Side chains and binding in a minibinder against a DUF1653 protein

The target, a DUF1653 domain-containing protein from Selenomonas ruminantium: MDWFKLEIYIPESHFSMLQSALQSVDAGHIGNYDSCLSYSRVKGTWRPLQGASPYNGTEGTVSEAEELKVEVNVSSDKLNSTLRAIRTVHPYEEPVINVIPLCAPREEVLMEEMKENQEQRRLLGAKYRRAIPQSGEVWHHFKNNEYKIVACPVMHTESQEIYCVYQALYGSYGIYCRPLDMFMSEVDHEKYPQAGQKYRFEKK

The starting minibinder, 77 residues long: MIVRMIVGKNGALVVLEEGKKRAFIVLRRDSKGRWYINRFESKIERKKAFKILVKAAEKYLKEKGVKDTKLLERIQA

A model of the two together, with the target as the first chain:
Amino acid sequence: MDWFKLEIYIPESHFSMLQSALQSVDAGHIGNYDSCLSYSRVKGTWRPLQGASPYNGTEGTVSEAEELKVEVNVSSDKLNSTLRAIRTVHPYEEPVINVIPLCAPREEVLMEEMKENQEQRRLLGAKYRRAIPQSGEVWHHFKNNEYKIVACPVMHTESQEIYCVYQALYGSYGIYCRPLDMFMSEVDHEKYPQAGQKYRFEKK
Amino acid sequence: MIVRMIVGKNGALVVLEEGKKRAFIVLRRDSKGRWYINRFESKIERKKAFKILVKAAEKYLKEKGVKDTKLLERIQA
Repeated sequence: MDWFKLEIYIPESHFSMLQSALQSVDAGHIGNYDSCLSYSRVKGTWRPLQGASPYNGTEGTVSEAEELKVEVNVSSDKLNSTLRAIRTVHPYEEPVINVIPLCAPREEVLMEEMKENQEQRRLLGAKYRRAIPQSGEVWHHFKNNEYKIVACPVMHTESQEIYCVYQALYGSYGIYCRPLDMFMSEVDHEKYPQAGQKYRFEKK
Repeated sequence: MIVRMIVGKNGALVVLEEGKKRAFIVLRRDSKGRWYINRFESKIERKKAFKILVKAAEKYLKEKGVKDTKLLERIQA
């Protein structure tokens, strides 16, 4: 799981509101702690240009104000919702929000995630009686199109249904997802009697 | 008027926009799984905005599968 550090420059008057917004999307959740923030007092400058609608300042004049630099870590799955939450409560037209990628997870965390993923893959392979798709593989669809596997298995967080995500190797190179049961299913030979493969998708 | 949601695992931000004016509530979930309103801010008439925002929040919680959608009010200053 990729992690990011956000740096948010905001007037102190809006800090409590920002903190609440970050909490609402679970930004700053680290292990068994949530609401993890660091902040410092800074001075910032800006000059509104033609067409601006500034919260503070006058077009053509350099303004200065005390602000807070707020720092919070977020995982990649929360990044977009966190950015949207910040922009909702932030008083500025163009808030400064730095998004800084952090180093990969510690090796120990990565190895444990890999073990769990390998066990899940083994169980699913047993269910379908063949190996499930793996990221980077090319699979052949019975209609003669080829797809590169982006990710499998992928869990839908609400339904908990397992998906396969793949990219067309033709046309606009679109990315699609499908329930794994359907991806692994056999061709309906009554509907497609001329199909030459047993399964809808087969590893190339 | 436009209502939108920014959702998290144990919270959400419910936003109401009317032209350039904005109102929002922050939803959070406590350790017992009860949802509550943590903040309410509004540049729109407050009584009207609050009713619209709470109604949208309750609809969201029903769609999310929450059994008891009655929101507690624990609004911080």

The site is mostly helical and spans two stretches of the target: S16, M17, S20, A21, Q23, S24 and V25, then S81, R84, A85, R87, T88 and V89, followed by the loop residue H90. The binder faces it with four strands. Below, residues belong to the binder unless marked as the target's, and each variant is compared with the incumbent, the best design so far. All structures and binding outcomes are predictions drawn from a modeled interface, not measurements.

1. What does G11→N do in strand 2, where the glycine only grazes target S24? The variant is predicted to bind more weakly, and the starting design stays. No reliable pose emerges, so the new contacts are unknown. There may be little room here for a side chain.

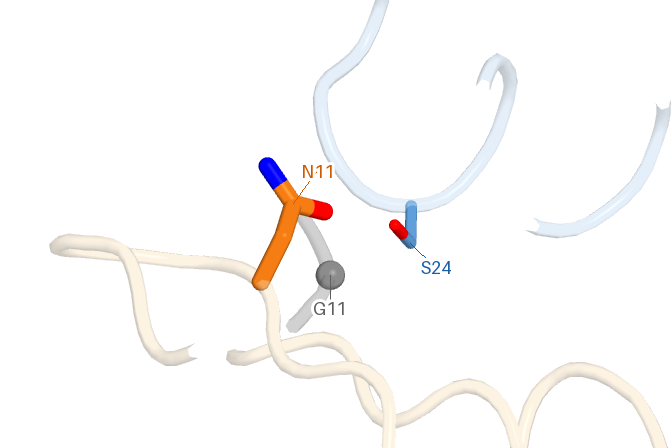
G11→N beside target S24, with the old residue gray, the new one orange and target residues blue. Throughout, dashed lines are the polar contacts of just the one model drawn; the discussion ignores those that don't recur across predictions.

2. L13, in strand 2, rests against target A85 and T88. How does L13→F fare? Predicted binding weakens, and the mutation is dropped. The binder cannot be placed with confidence, but a rigid aromatic ring plausibly needs more space than the target helices leave.

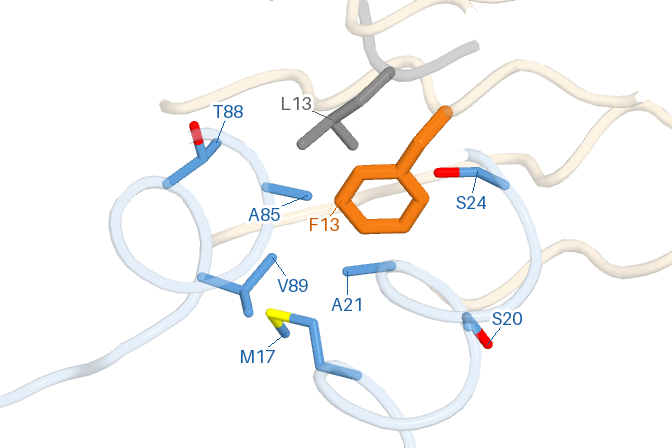
L13→F among target M17, S20, A21, S24, A85, T88 and V89.

3. What follows from A12→S, at a strand 2 position in marginal contact with target S24? This variant is predicted to bind more weakly and is set aside. Its pose is uncertain, so contacts cannot explain the cost of the added hydroxyl.

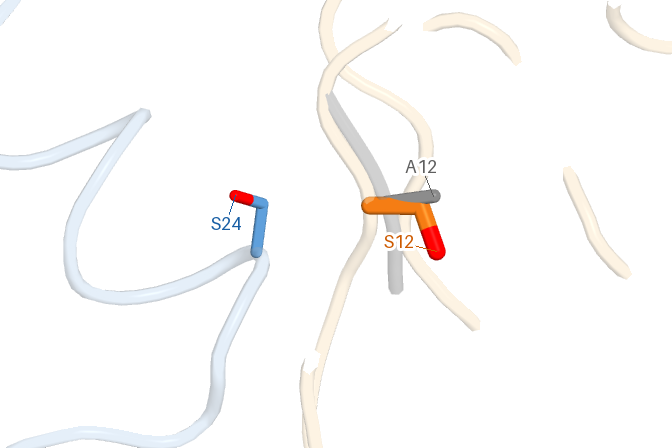
A12→S near target S24, with the variant overlaid on the earlier pose.

4. R39, in strand 4, hydrogen-bonds to target S16 and lies against target S16, M17 and S20. What happens with R39→F? The variant is predicted to bind far more tightly and becomes the incumbent. F39 gives up the hydrogen bond but covers the same residues. Elsewhere, L13 gains contact with target A21, while target S24 gains a hydrogen bond to the L27 backbone and packing from R28. The ring probably suits the methionine surface better than a flexible, charged chain does, and may let the sheet settle closer.

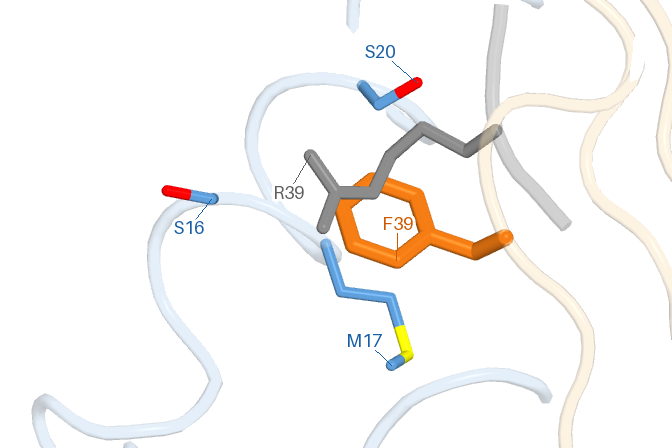
R39→F with target S16, M17 and S20.

5. L13 now touches target A21, A85 and T88. Does rearranging its atoms with L13→I matter? Predicted binding is far weaker, so leucine stays. I13 keeps both alanines but loses target T88. V15 also leaves that threonine, I6 leaves target A85, and the M5 backbone loses a hydrogen bond to target R84. Branching next to the backbone may change how the sheet meets this helix.

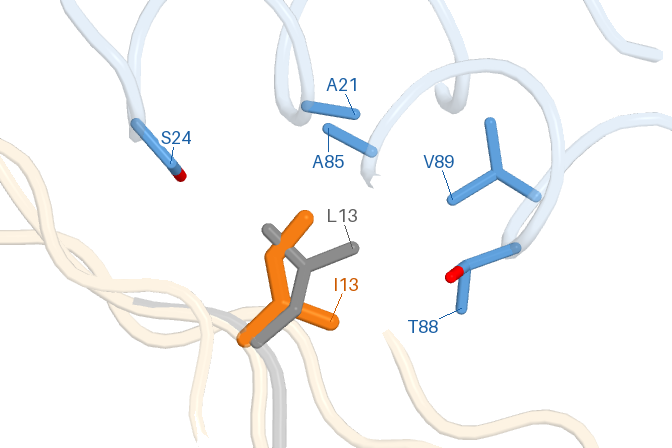
L13→I with target A21, S24, A85, T88 and V89.

6. How does V15→I fare in strand 2, where valine leans on target T88? The variant is predicted to bind more weakly and is not kept. I15 still meets the threonine, but the hydrogen bond between the M5 backbone and target R84 disappears. The extra carbon may nudge the sheet away from the helix.

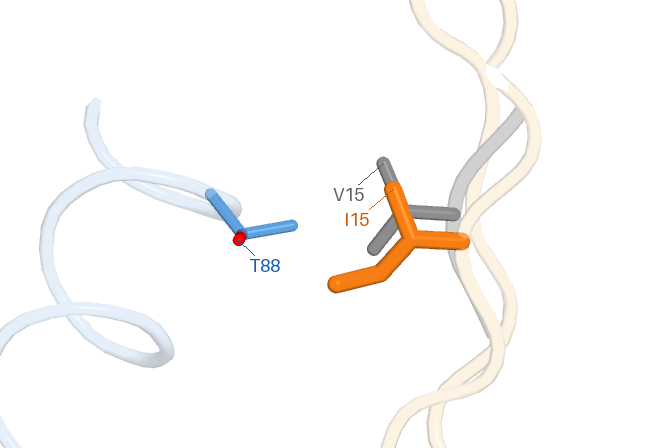
V15→I beside target T88.

7. R22, in strand 3, hydrogen-bonds to the backbone of target R87 and T88 and packs against that threonine. What does R22→M do? It leaves a binder predicted to bind far more weakly, and arginine is retained. No dependable pose is found. Methionine offers length but no side-chain hydrogen-bond donor, which suggests that the bonds to the target backbone are an important anchor.

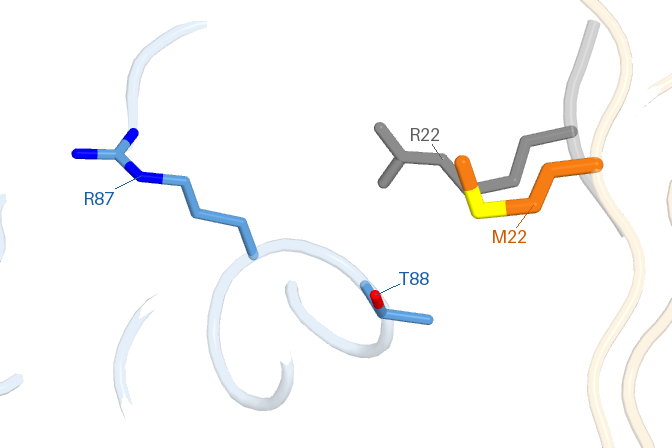
R22→M with target R87 and T88.

8. What about A77→N, at a terminal loop position with no lasting target contact? The variant is predicted to bind more tightly and takes over as incumbent. N77 makes no lasting contact either, so the interface does not explain the gain.

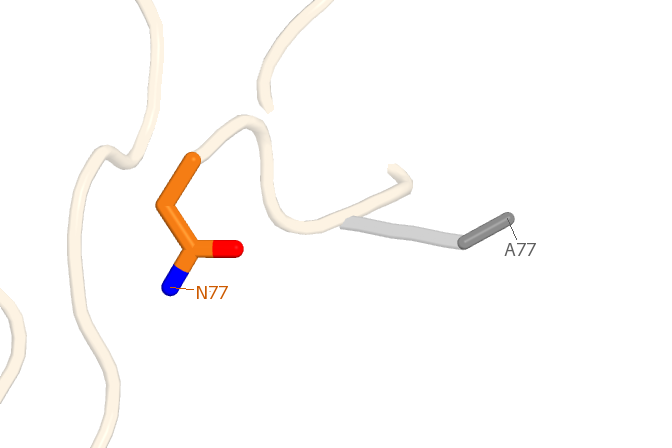
A77→N, with the old binder overlaid on the new pose and no target residue near enough to draw.

9. With N77 in place, L13 still sits against target A21, A85 and T88. How does L13→I fare here? Binding is predicted to be far weaker, and the incumbent stands. I13 reaches the same residues, but the binder adopts a different pose. Isoleucine may be able to meet those partners only in a less favorable arrangement.

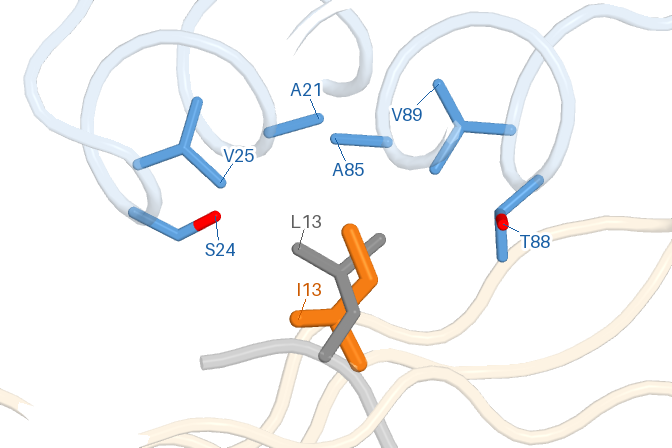
L13→I with target A21, S24, V25, A85, T88 and V89.

10. F24, in strand 3, bridges target M17, T88 and V89. What is the effect of F24→N? The variant is predicted to bind far more weakly and is discarded. Its placement is unreliable. A short polar amide probably cannot replace a ring that covers nonpolar surface on both stretches of the site.

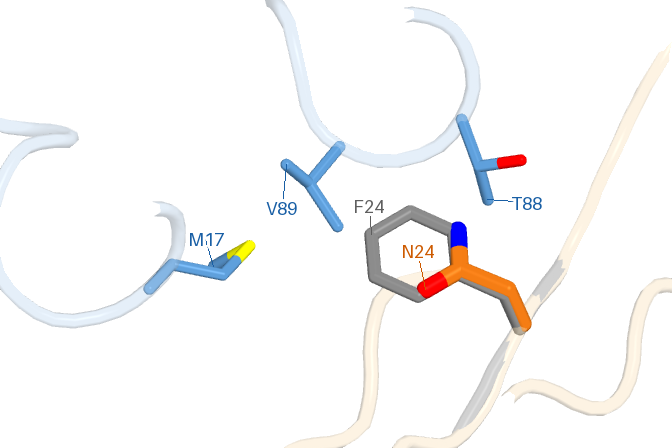
F24→N with target M17, T88 and V89, the variant overlaid on the earlier pose.

11. What does E41→H do in strand 4, where glutamate lies against target M17? Weaker binding is predicted, so E41 remains. H41 keeps that contact and R4 gains a hydrogen bond to target T88, but L13, F24 and R28 lose their packing on target A21, T88 and S24, respectively. The ring may shift the binder, costing more in packing than the new bond returns.

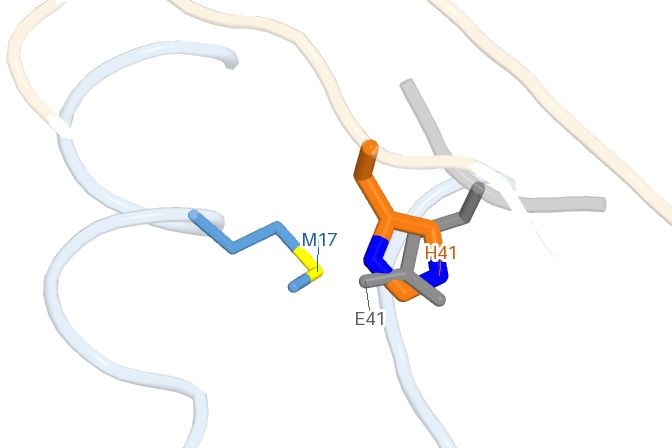
E41→H beside target M17.

12. L13→V shortens the side chain that meets target A21, A85 and T88. What results? The variant is predicted to bind far more weakly and is dropped. V13 loses that packing and only brushes target V89. Valine probably lacks the reach, and it shares isoleucine's branch next to the backbone.

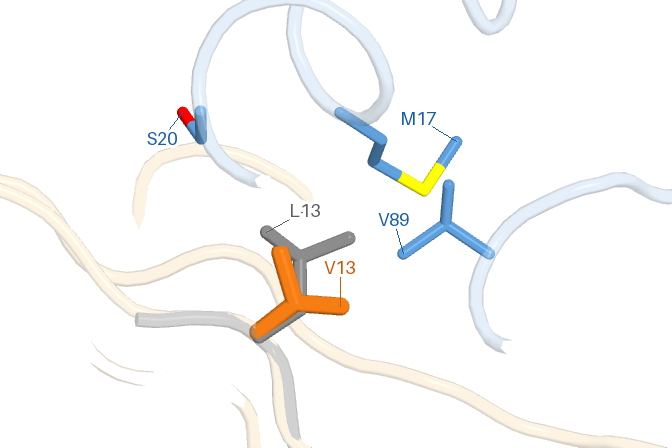
L13→V with target M17, S20 and V89, the old binder overlaid on the new pose.

13. N38, in strand 4, hydrogen-bonds to target S20. How does N38→A compare? It is predicted to bind more weakly, leaving the incumbent in place. A38 scarcely reaches the serine, and its methyl group cannot hydrogen-bond, which likely accounts for the loss.

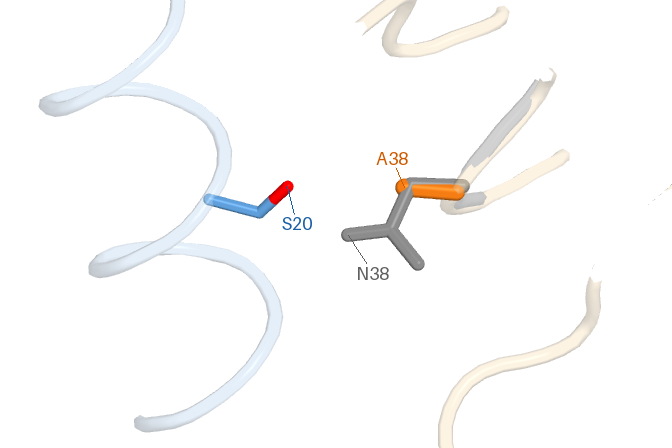
N38→A beside target S20.

14. What happens with V7→K in strand 1, where valine just skims target S81? This variant is predicted to bind more tightly and becomes the incumbent. K7 makes only glancing contact with target V25 and S81, too little to explain the result. Lysine may simply suit a partly exposed position at the rim.

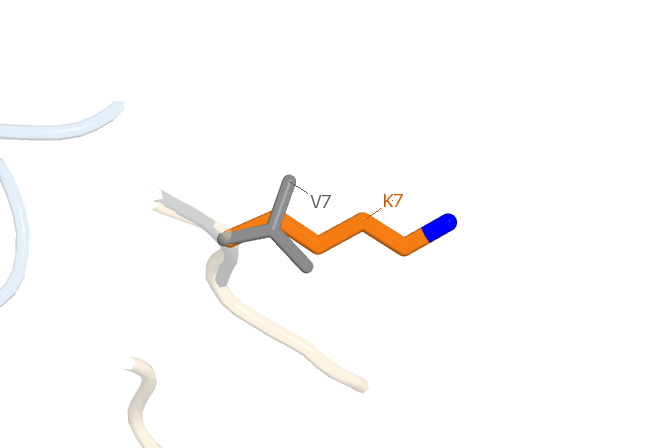
V7→K, with no target residue near enough to draw.

15. V26, in strand 3, presses on target S20. What does V26→I bring? Predicted binding is far weaker, and valine stays. I26 touches target S20 and A21, and V15 recovers a contact with target T88 that the incumbent lacks, but R28 loses its packing on target S24. The larger residue may act as a wedge, so added contacts need not mean a better fit.

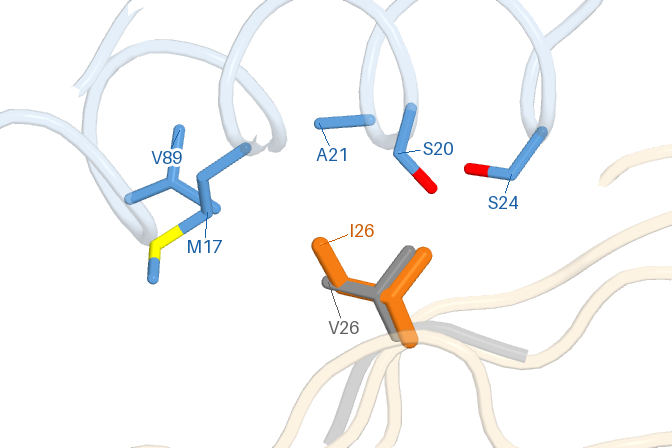
V26→I with target M17, S20, A21, S24 and V89.

16. How does M5→V fare in strand 1, where methionine has only slight contact with target R84? The variant is predicted to bind far more weakly and is not kept. V5 has the same slight contact, while I6 loses target A85. That small change hardly explains so large an effect, though methionine may help hold the strand in position.

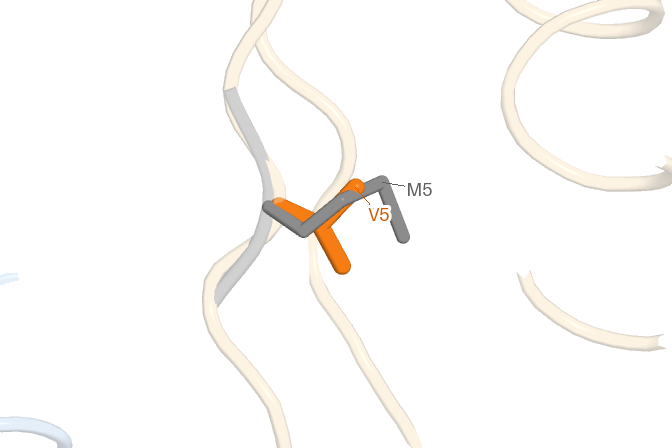
M5→V, with no target residue near enough to draw.

17. With K7 present, L13 still contacts target A21, A85 and T88. What does L13→I do in this setting? Again the variant is predicted to bind far more weakly, and the incumbent holds. I13 keeps the alanines and loses target T88. The same outcome in three backgrounds suggests that shape matters here beyond hydrophobicity alone.

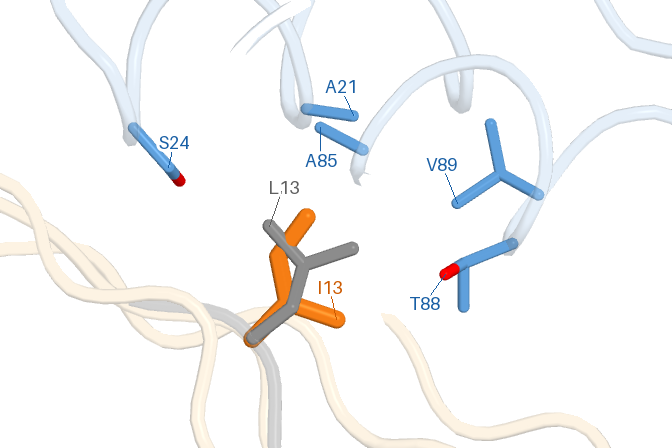
L13→I among target A21, S24, A85, T88 and V89.

The best design carries V7→K/R39→F/A77→N. It has a confidently modeled interface and is predicted to bind far more tightly than the start.

Its sequence: MIVRMIKGKNGALVVLEEGKKRAFIVLRRDSKGRWYINFFESKIERKKAFKILVKAAEKYLKEKGVKDTKLLERIQN

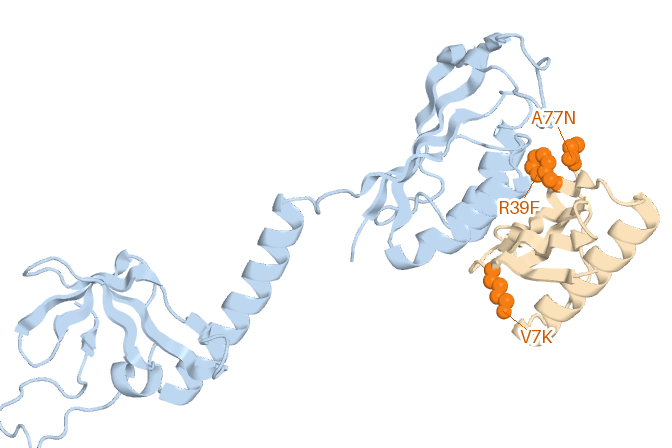
The final complex, with the target pale blue, the binder pale orange and the side chains of V7→K/R39→F/A77→N as orange spheres.

The predictions favor a closely fitted nonpolar center: leucine at binder position 13 against target A21, A85 and T88, phenylalanine at 24 across target M17, T88 and V89, and valine at 26 on target S20. Phenylalanine at 39, over target S16, M17 and S20, gives the largest predicted gain.

Around that center they favor hydrogen bonds, from R22 to the backbone of target R87 and T88 and from N38 to target S20. The model also has I6 against target S81, R84 and A85, the L27 backbone bonded to target S24, and R28 bonded to target Q23, though no variant tests these positions. K7 and N77 are favored for reasons the contacts leave open.

The predictions argue against isoleucine, valine or phenylalanine at 13, enlarging the valines at 15 and 26, trading the ring at 24 for a small polar group, and removing the hydrogen-bonding side chains at 22 and 38. They also prefer M5, G11, A12 and E41 to the replacements tried, so even a position with little target contact is not necessarily free to change.